Substitutions in a nanobody designed against a Pseudomonadota thioesterase domain-containing protein

Target, a thioesterase domain-containing protein from Pseudomonadota: MKPIFSIPVRVYYEDTDAAGVVYYANYLKFMERARTEWLRQLGFEQDELVRRSGVLFAVRSITADFIKPARFNDLLQATVAVQRVGGASLTFAQTIERDGAALCQGEVKIACLAAGDFTPRAVPRDILERVEAHRLT

Starting nanobody, numbered sequentially along the chain: EVQLVESGGGLVQPGGSLRLSCAASGGTFIILLMGWFRQAPGKEREFVAAIFTLSGSTAYADSVKGRFTISADNSKNTAYLQMNSLKPEDTAVYYCAKVSLGGLVDWGQGTLVTVSS

A model of the two together, with the target as the first chain:
């Protein structure tokens, strides 16, 4: 089985409510961080994409199941798996895990936008080629 | 519908600083991306900076990198552009734009920044 890309995430006090439980919106923050690092390991940094390719990625839609709470000082894994490659979008399956158990599972669709006006734009070919090559390995 | 109001523009001498604000109101949409753009007279609008509001990640045009800093206060749905070491070529109308969940893009009306002796 191929390893799924993931990053470690330590839950800090600032991520939690008064009871030490992670706010639901912060799972989306962890997922976004993981996607940013996933793109970086493919050779594409978000700020350089604006400069070199004139595009950036923004969330178009997200669905999420909140299964069990994460708490202050948990060490989580935020995963990224490409589910679908569209012409102007990428769809990910993402999970926030603790010790191999899912705490939150989501499907996230990102859109490629022109940096100059934030309108939809085709995903650059070099990105598509890297995504497809990585996906097949 | 999100409404955007820019503020903080004005006249400043070269080497000076200004801080622009872009406040969003009028909606319950989750704002995922906020950006600043500028348009100098006779030129096309160009990208300046963007911030991904959930992660705090930023991107900058090469012409402003190291001098301008974008930030966001998510509790106020406000983006800021701190502009330092201003040059005459930074003179433009500065616009903010926001992308909400669902892909809706909203633009502000602009605020003029003039950098001259």
């Amino acid at each position: 089985m191929k390893p799924i890309f993931s990053i470690p995430v330590r839950v800090y006090y600032e991520d939690t409510d008064a009871a030490g439980v992670v706010y639901y919106a912060n799972y989306l923050k962890f997922m976004e961080r993981a996607r940013t690092e996933w793109l970086r390991q493919l050779g594409f940094e978000q700020d350089e994409l604006v400069r070199r390719s004139g595009v950036l990625f923004a969330v178009r839609s997200i669905t999420a199941d909140f299964i069990k709470p994460a708490r202050f000082n948990d060490l989580l894994q935020a995963t990224v798996a490409v589910q679908r490659v569209g012409g102007a979008s990428l769809t990910f399956a993402q999970t926030i895990e603790r010790d191999g158990a899912a705490l939150c599972q989501g499907e996230v669709k990102i859109a490629c936008l022109a940096a100059g006006d934030f309108t939809p734009r085709a995903v650059p070919r070099d990105i598509l080629e890297r995504v497809e090559a990585h996906r097949l390995t | 519908e999100v409404q955007l109001v820019e503020s903080g523009g004005g006249l400043v001498q070269p080497g000076g600083s200004l801080r622009l604000s872009c406040a969003a109101s009028g909606g319950t949409f989750i704002i995922l991306l906020m950006g600043w753009f500028r348009q100098a007279p006779g030129k096309e609008r160009e990208f300046v900076a963007a911030i991904f509001t959930l992660s705090g990640s930023t991107a900058y045009a090469d012409s402003v990198k190291g001098r301008f800093t974008i930030s966001a206060d998510n509790s106020k749905n406000t983006a800021y552009l701190q502009m330092n070491s201003l040059k005459p070529e930074d003179t433009a109308v500065y616009y903010c734009a926001k992308v909400s969940l669902g892909g809706l893009v909203d633009w502000g009306q602009g605020t003029l920044v003039t950098v001259s002796s």

All structures and outcomes here come from computational prediction, and none is measured in an assay.

The first design makes the substitution G103L in the binder's CDR3, and it is favored by the calculation. Gly103 only grazes the target's Arg60, whereas leucine packs against both Arg60 and Ala111. The added side chain probably covers nonpolar surface on the target's strands that glycine leaves bare. This design becomes the current lead.

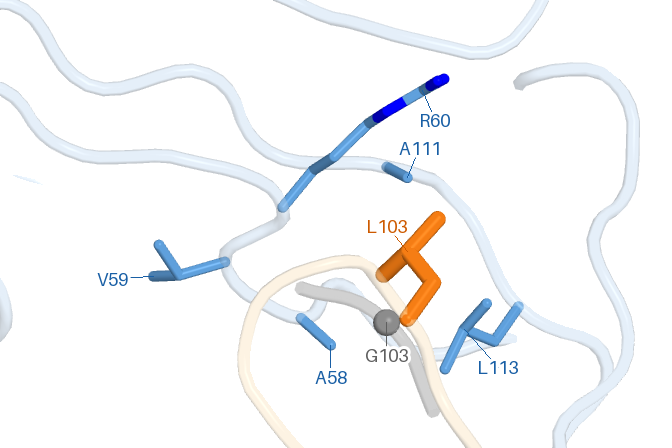
G103L near target Arg60 and Ala111, with the old side chain in gray, the new one in orange and target residues in blue. Throughout, dashed lines are the polar contacts of just the one model drawn; the description keeps to bonds found in a majority of the models.

G102Y, at the neighboring CDR3 position, is strongly disfavored. In the current lead, Gly102 makes a backbone-to-backbone hydrogen bond with the target's Arg60. The tyrosine design has no reliable modelled pose, so the cause is uncertain, but a large ring may not fit where the chains run so close. Gly102 stays.

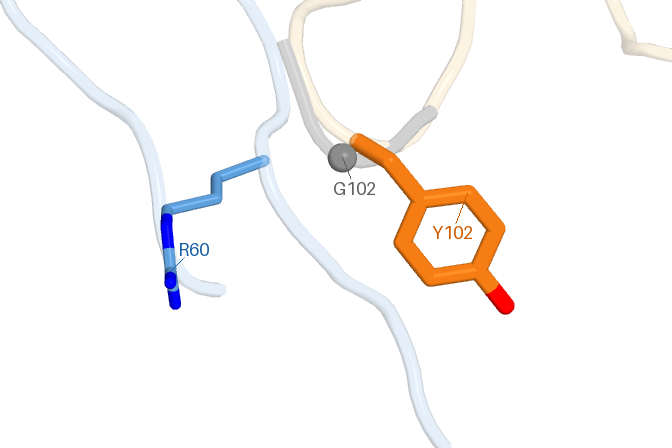
G102Y beside target Arg60.

The calculation strongly disfavors L33M and G35I, made together in CDR1. Leu33 packs against the target's Leu56 and Phe118, and Gly35 lies just within reach of Phe118. No confident complex is predicted for the pair. Either substitution could disturb this hydrophobic patch, and both are dropped.

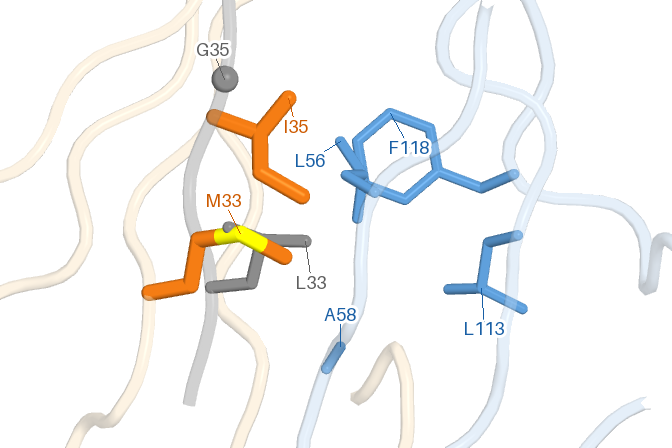
L33M and G35I with target Leu56, Ala58, Leu113 and Phe118.

In CDR2, L54N is also heavily disfavored and is set aside. Leu54 rests on Leu28 and Lys29 of a target helix, and with asparagine the model finds no dependable pose. A short polar amide is probably a poor partner for a leucine and the hydrocarbon stretch of a lysine.

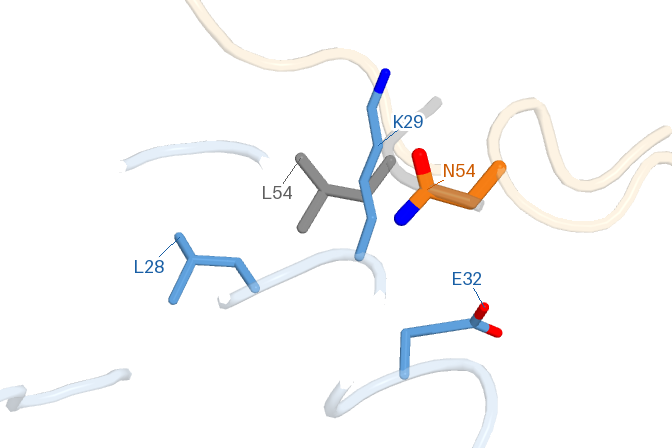
L54N with target Leu28, Lys29 and Glu32.

F52H, another CDR2 substitution, is neither favored nor disfavored. Histidine keeps the packing that Phe52 has on the target's Gln46 and adds a hydrogen bond to the backbone of target Phe57, while the binder's Leu101 gains contact with Val59. These additions bring no net gain, perhaps because the ring is smaller and more polar. The current lead keeps Phe52.

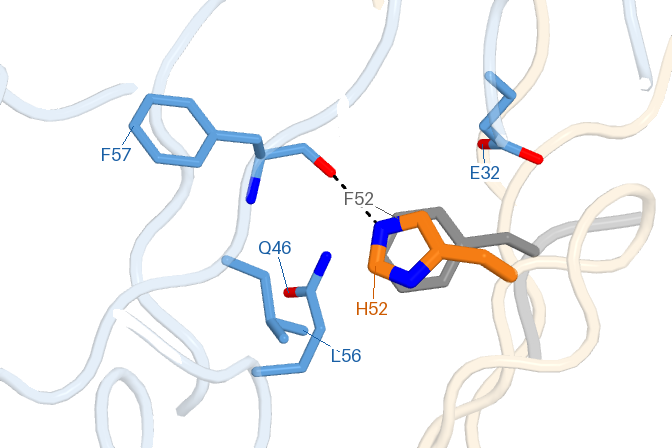
F52H with target Gln46, Leu56 and Phe57.

Combining F52P with S57D in CDR2 gives a design that is disfavored by the calculation. Pro52 packs on the target's Ala58 in place of Gln46. Ser57 only brushes Gln46, and its replacement puts a negative charge near the target's Glu32, where repulsion is likely. The binder's Phe47 and Ala50 gain contact with Phe118, but Leu32 loses Val59, Leu54 loses Leu28, and Ser55 loses its backbone hydrogen bond to Glu32. The cost cannot be assigned to either substitution alone, and neither is kept.

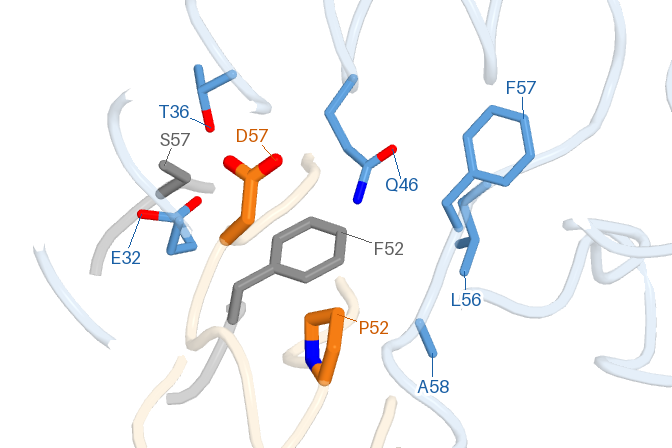
F52P and S57D with target Glu32, Gln46 and Ala58.

The CDR1 substitution L32F is favored. Leu32 packs on the target's Val59, and phenylalanine holds that contact while also reaching Ile62 in this model. A broad ring plausibly covers these hydrophobic strand residues better. Phe32 joins Leu103 in the current lead.

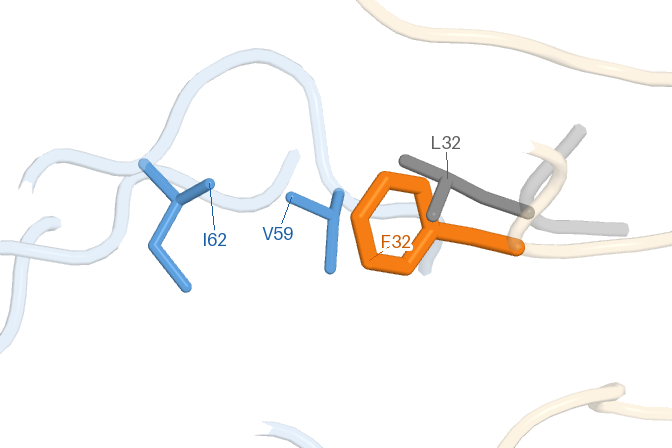
L32F with target Val59 and Ile62.

A design carrying A50L and F52S in CDR2 is strongly disfavored and goes no further. Ala50 sits at the edge of contact with the target's Leu56 and Phe118, and Phe52 packs on Gln46. With no trustworthy pose to inspect, crowding by Leu50 and loss of the ring at position 52 are both possible causes.

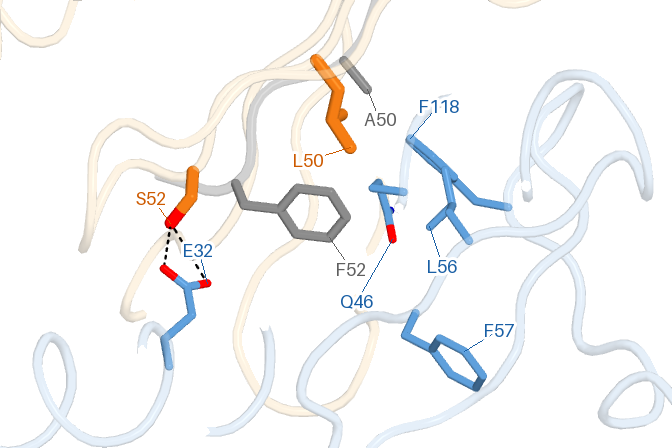
A50L and F52S with target Gln46, Leu56 and Phe118.

The calculation is indifferent to F52K in CDR2 paired with V105I in CDR3. Lys52 packs on the target's Glu32 as well as Gln46, and hydrogen bonds to Gln46 and the Phe57 backbone. Ile105 keeps valine's contact with Phe118 and adds Thr119, and the binder's Leu33 picks up Ala58. Here more contacts do not make a better design, and the current lead is unchanged.

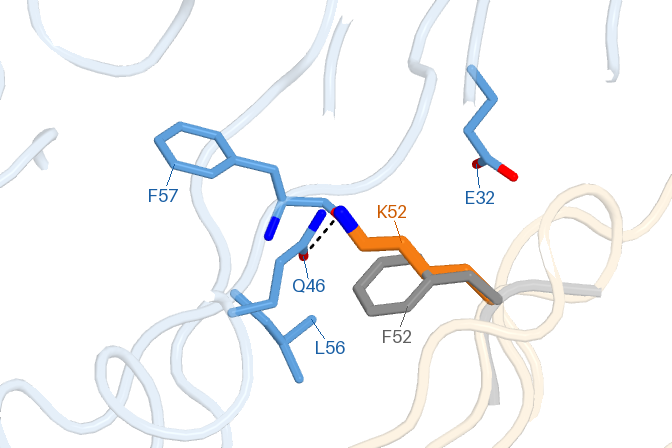
F52K with target Glu32, Gln46 and Phe57.

L33F in CDR1 is sharply disfavored. Leucine fits against the target's Leu56 and Phe118, but the phenylalanine design yields no confident complex. Both side chains are hydrophobic, so the likely problem is the size or shape of the ring. Leu33 is retained.

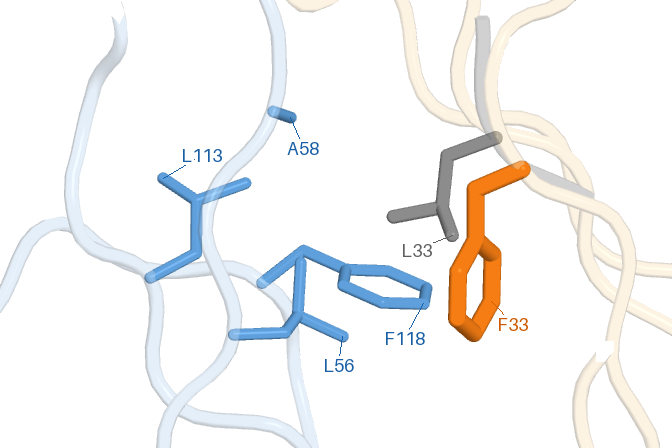
L33F with target Leu56, Ala58, Leu113 and Phe118.

Tried on its own, G35I is strongly disfavored by the calculation. The slight contact between Gly35 and the target's Phe118 gives way to a model with no reliable pose, suggesting there is no room for a bulky, branched side chain. Gly35 stays. This substitution could account for the earlier result with L33M, which leaves the effect of methionine unknown.

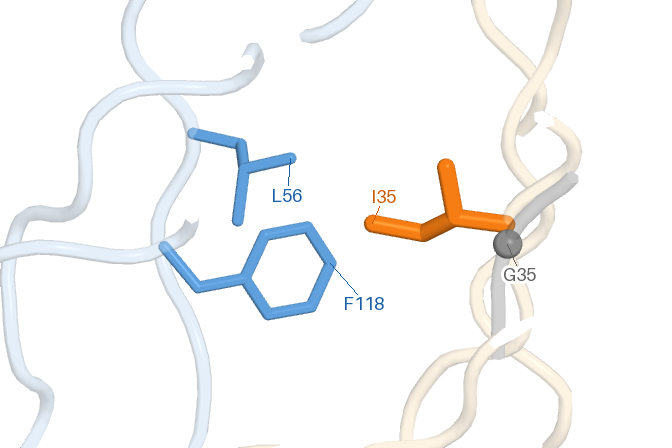
G35I with target Leu56 and Phe118.

Together, S55H in CDR2 and G102S in CDR3 are disfavored. Ser55 packs on the target's Glu32 and hydrogen bonds to it through both side chain and backbone. Histidine keeps the packing and the backbone bond and reaches Arg33, but gives up the side-chain bond. Ser102 preserves the backbone pairing with Arg60. The contacts do not establish which substitution is responsible, and both are discarded.

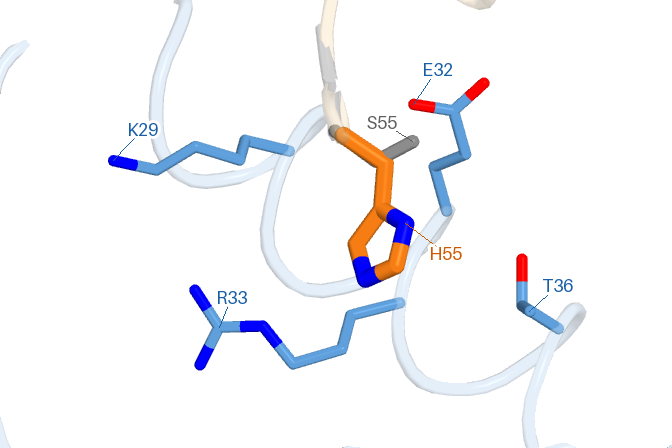
S55H with target Lys29, Glu32 and Arg33.

The conservative CDR2 substitution L54I is disfavored, though less severely than L54N. Isoleucine packs on the same target residues as leucine, Leu28 and Lys29, while the binder's Leu101 loses contact with Ser61. The contacts explain little, but branching nearer the backbone may suit this site less well. The current lead keeps Leu54.

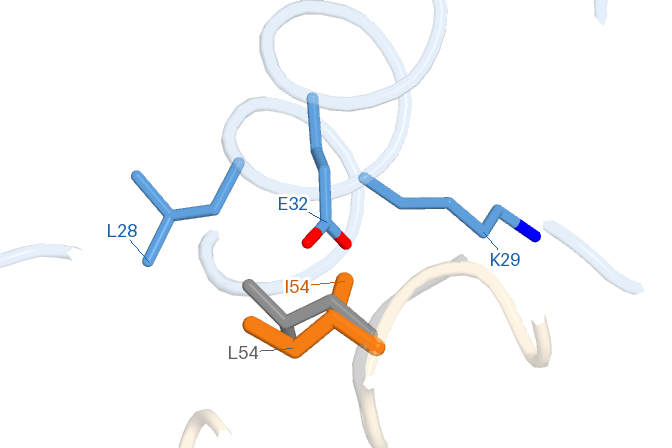
L54I with target Leu28, Lys29 and Glu32.

The calculation favors F52W in CDR2. Tryptophan keeps phenylalanine's packing on the target's Gln46, extends to Leu56 and hydrogen bonds to the Phe57 backbone, although Leu101 again loses Ser61. Histidine and lysine make that hydrogen bond too without an overall gain, so the benefit probably depends on the large ring and its added packing. Trp52 enters the current lead.

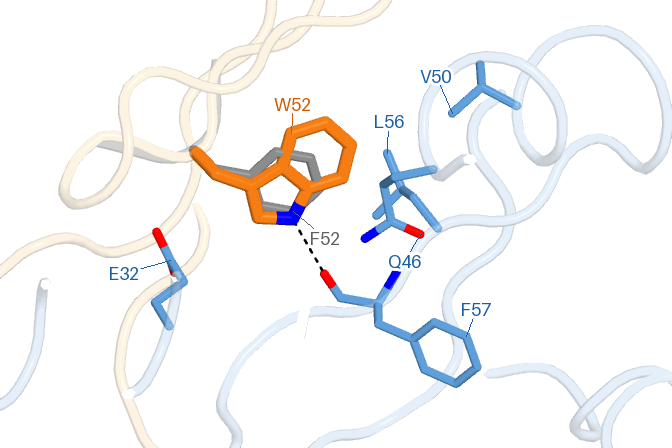
F52W with target Gln46, Leu56 and Phe57.

S55T in CDR2 with G102D in CDR3 is favored as well. Thr55 packs on the target's Glu32 and Arg33, without the hydrogen bonds that serine makes to Glu32, so those bonds appear dispensable. Asp102 keeps the backbone pairing with Arg60, showing that this position need not be glycine. Its negative charge may suit the nearby arginine, though no salt bridge is modelled. The credit belongs to the pair, and both are carried into the current lead.

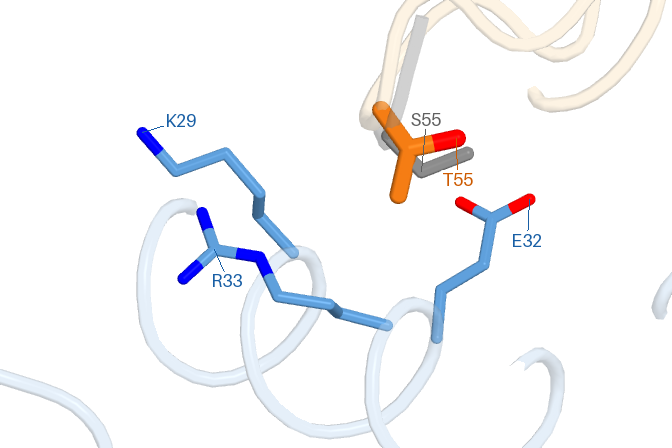
S55T with target Lys29, Glu32 and Arg33.

F32I in CDR1 is disfavored by the calculation. In the current lead, Phe32 packs on the target's Val59, and isoleucine contacts both Val59 and Ala58. However, the binder's Leu54 loses Lys29 and Thr55 loses Arg33, which suggests that the ring helps keep CDR2 seated on the target helix. Phe32 stays.

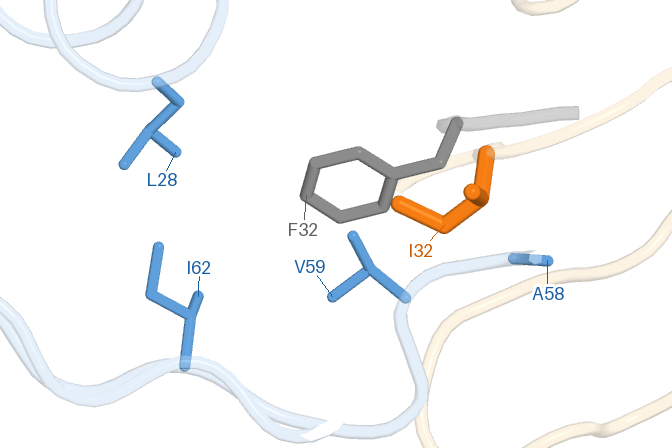
F32I with target Ala58, Val59 and Ile62.

The CDR2 pair L54D and A59N is strongly disfavored and is not adopted. Leu54 packs on the target's Leu28 and Lys29, and Ala59 on Asp47 and Val50. Both nonpolar side chains become polar, and no confident pose remains. The result agrees with that of L54N, but the share due to A59N is unknown.

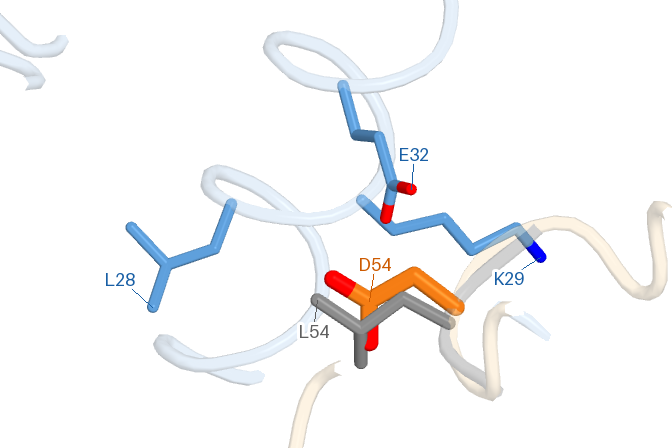
L54D with target Leu28, Lys29 and Glu32.

I30M in CDR1 makes essentially no difference to the calculation. Isoleucine and methionine each only skim the target's Leu28, so this position seems peripheral to the interface. Ile30 is retained.

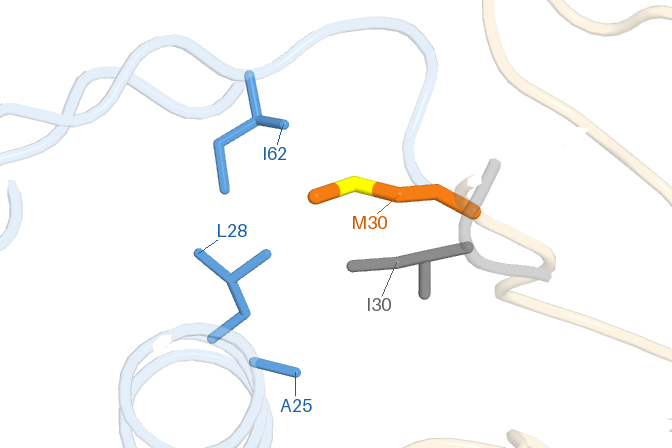
I30M with target Ala25, Leu28 and Ile62.

The best design overall carries L32F, F52W, S55T, G102D and G103L. The calculation favors it over the starting nanobody by a wide margin, and its interface is predicted with confidence.

Final nanobody: EVQLVESGGGLVQPGGSLRLSCAASGGTFIIFLMGWFRQAPGKEREFVAAIWTLTGSTAYADSVKGRFTISADNSKNTAYLQMNSLKPEDTAVYYCAKVSLDLLVDWGQGTLVTVSS

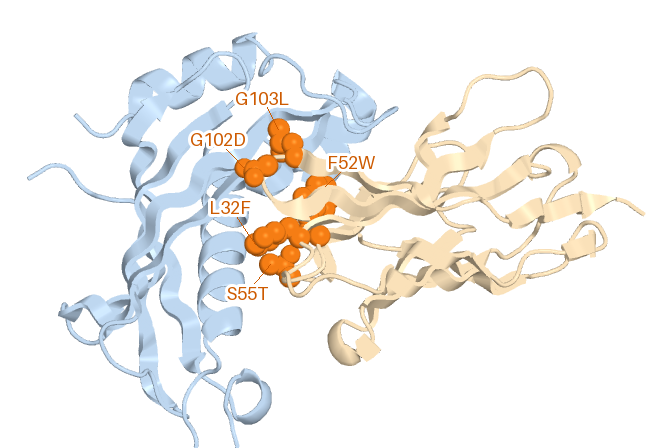
The final complex, with the target in pale blue, the binder in pale orange and side chains that differ from the start as orange spheres.

For this target, the predictions favor a closely fitted hydrophobic surface around its Phe118, Leu56 and Leu113. The binder supplies this with Leu33, Phe37, Ala97, Val99 and Val105, with glycine preferred at position 35. Along the target's strands, they favor an aromatic ring at binder position 32 against Val59, leucine at 103 against Arg60, Ala111 and Leu113, and a compact residue at 102 whose backbone pairs with Arg60. Tryptophan does best at 52, packing on Gln46 and Leu56 while hydrogen bonding to the Phe57 backbone.

On the target's helices, the predictions favor leucine at binder position 54 against Leu28 and Lys29, and threonine at 55 against Glu32 and Arg33, the latter tested only alongside Asp102. The binder's Phe47 and Ala59 on Val50, Trp107 on Asp117 and the salt bridge from Asp62 to Arg51 complete the modelled interface, though none is tested individually.

The predictions argue against bulky rings at binder positions 33 and 102, isoleucine at 32, 35 or 54, and polar side chains at 54. More tentatively, they discourage proline or serine at 52 and an acidic residue at 57 near the target's Glu32, each seen only in combination with another substitution.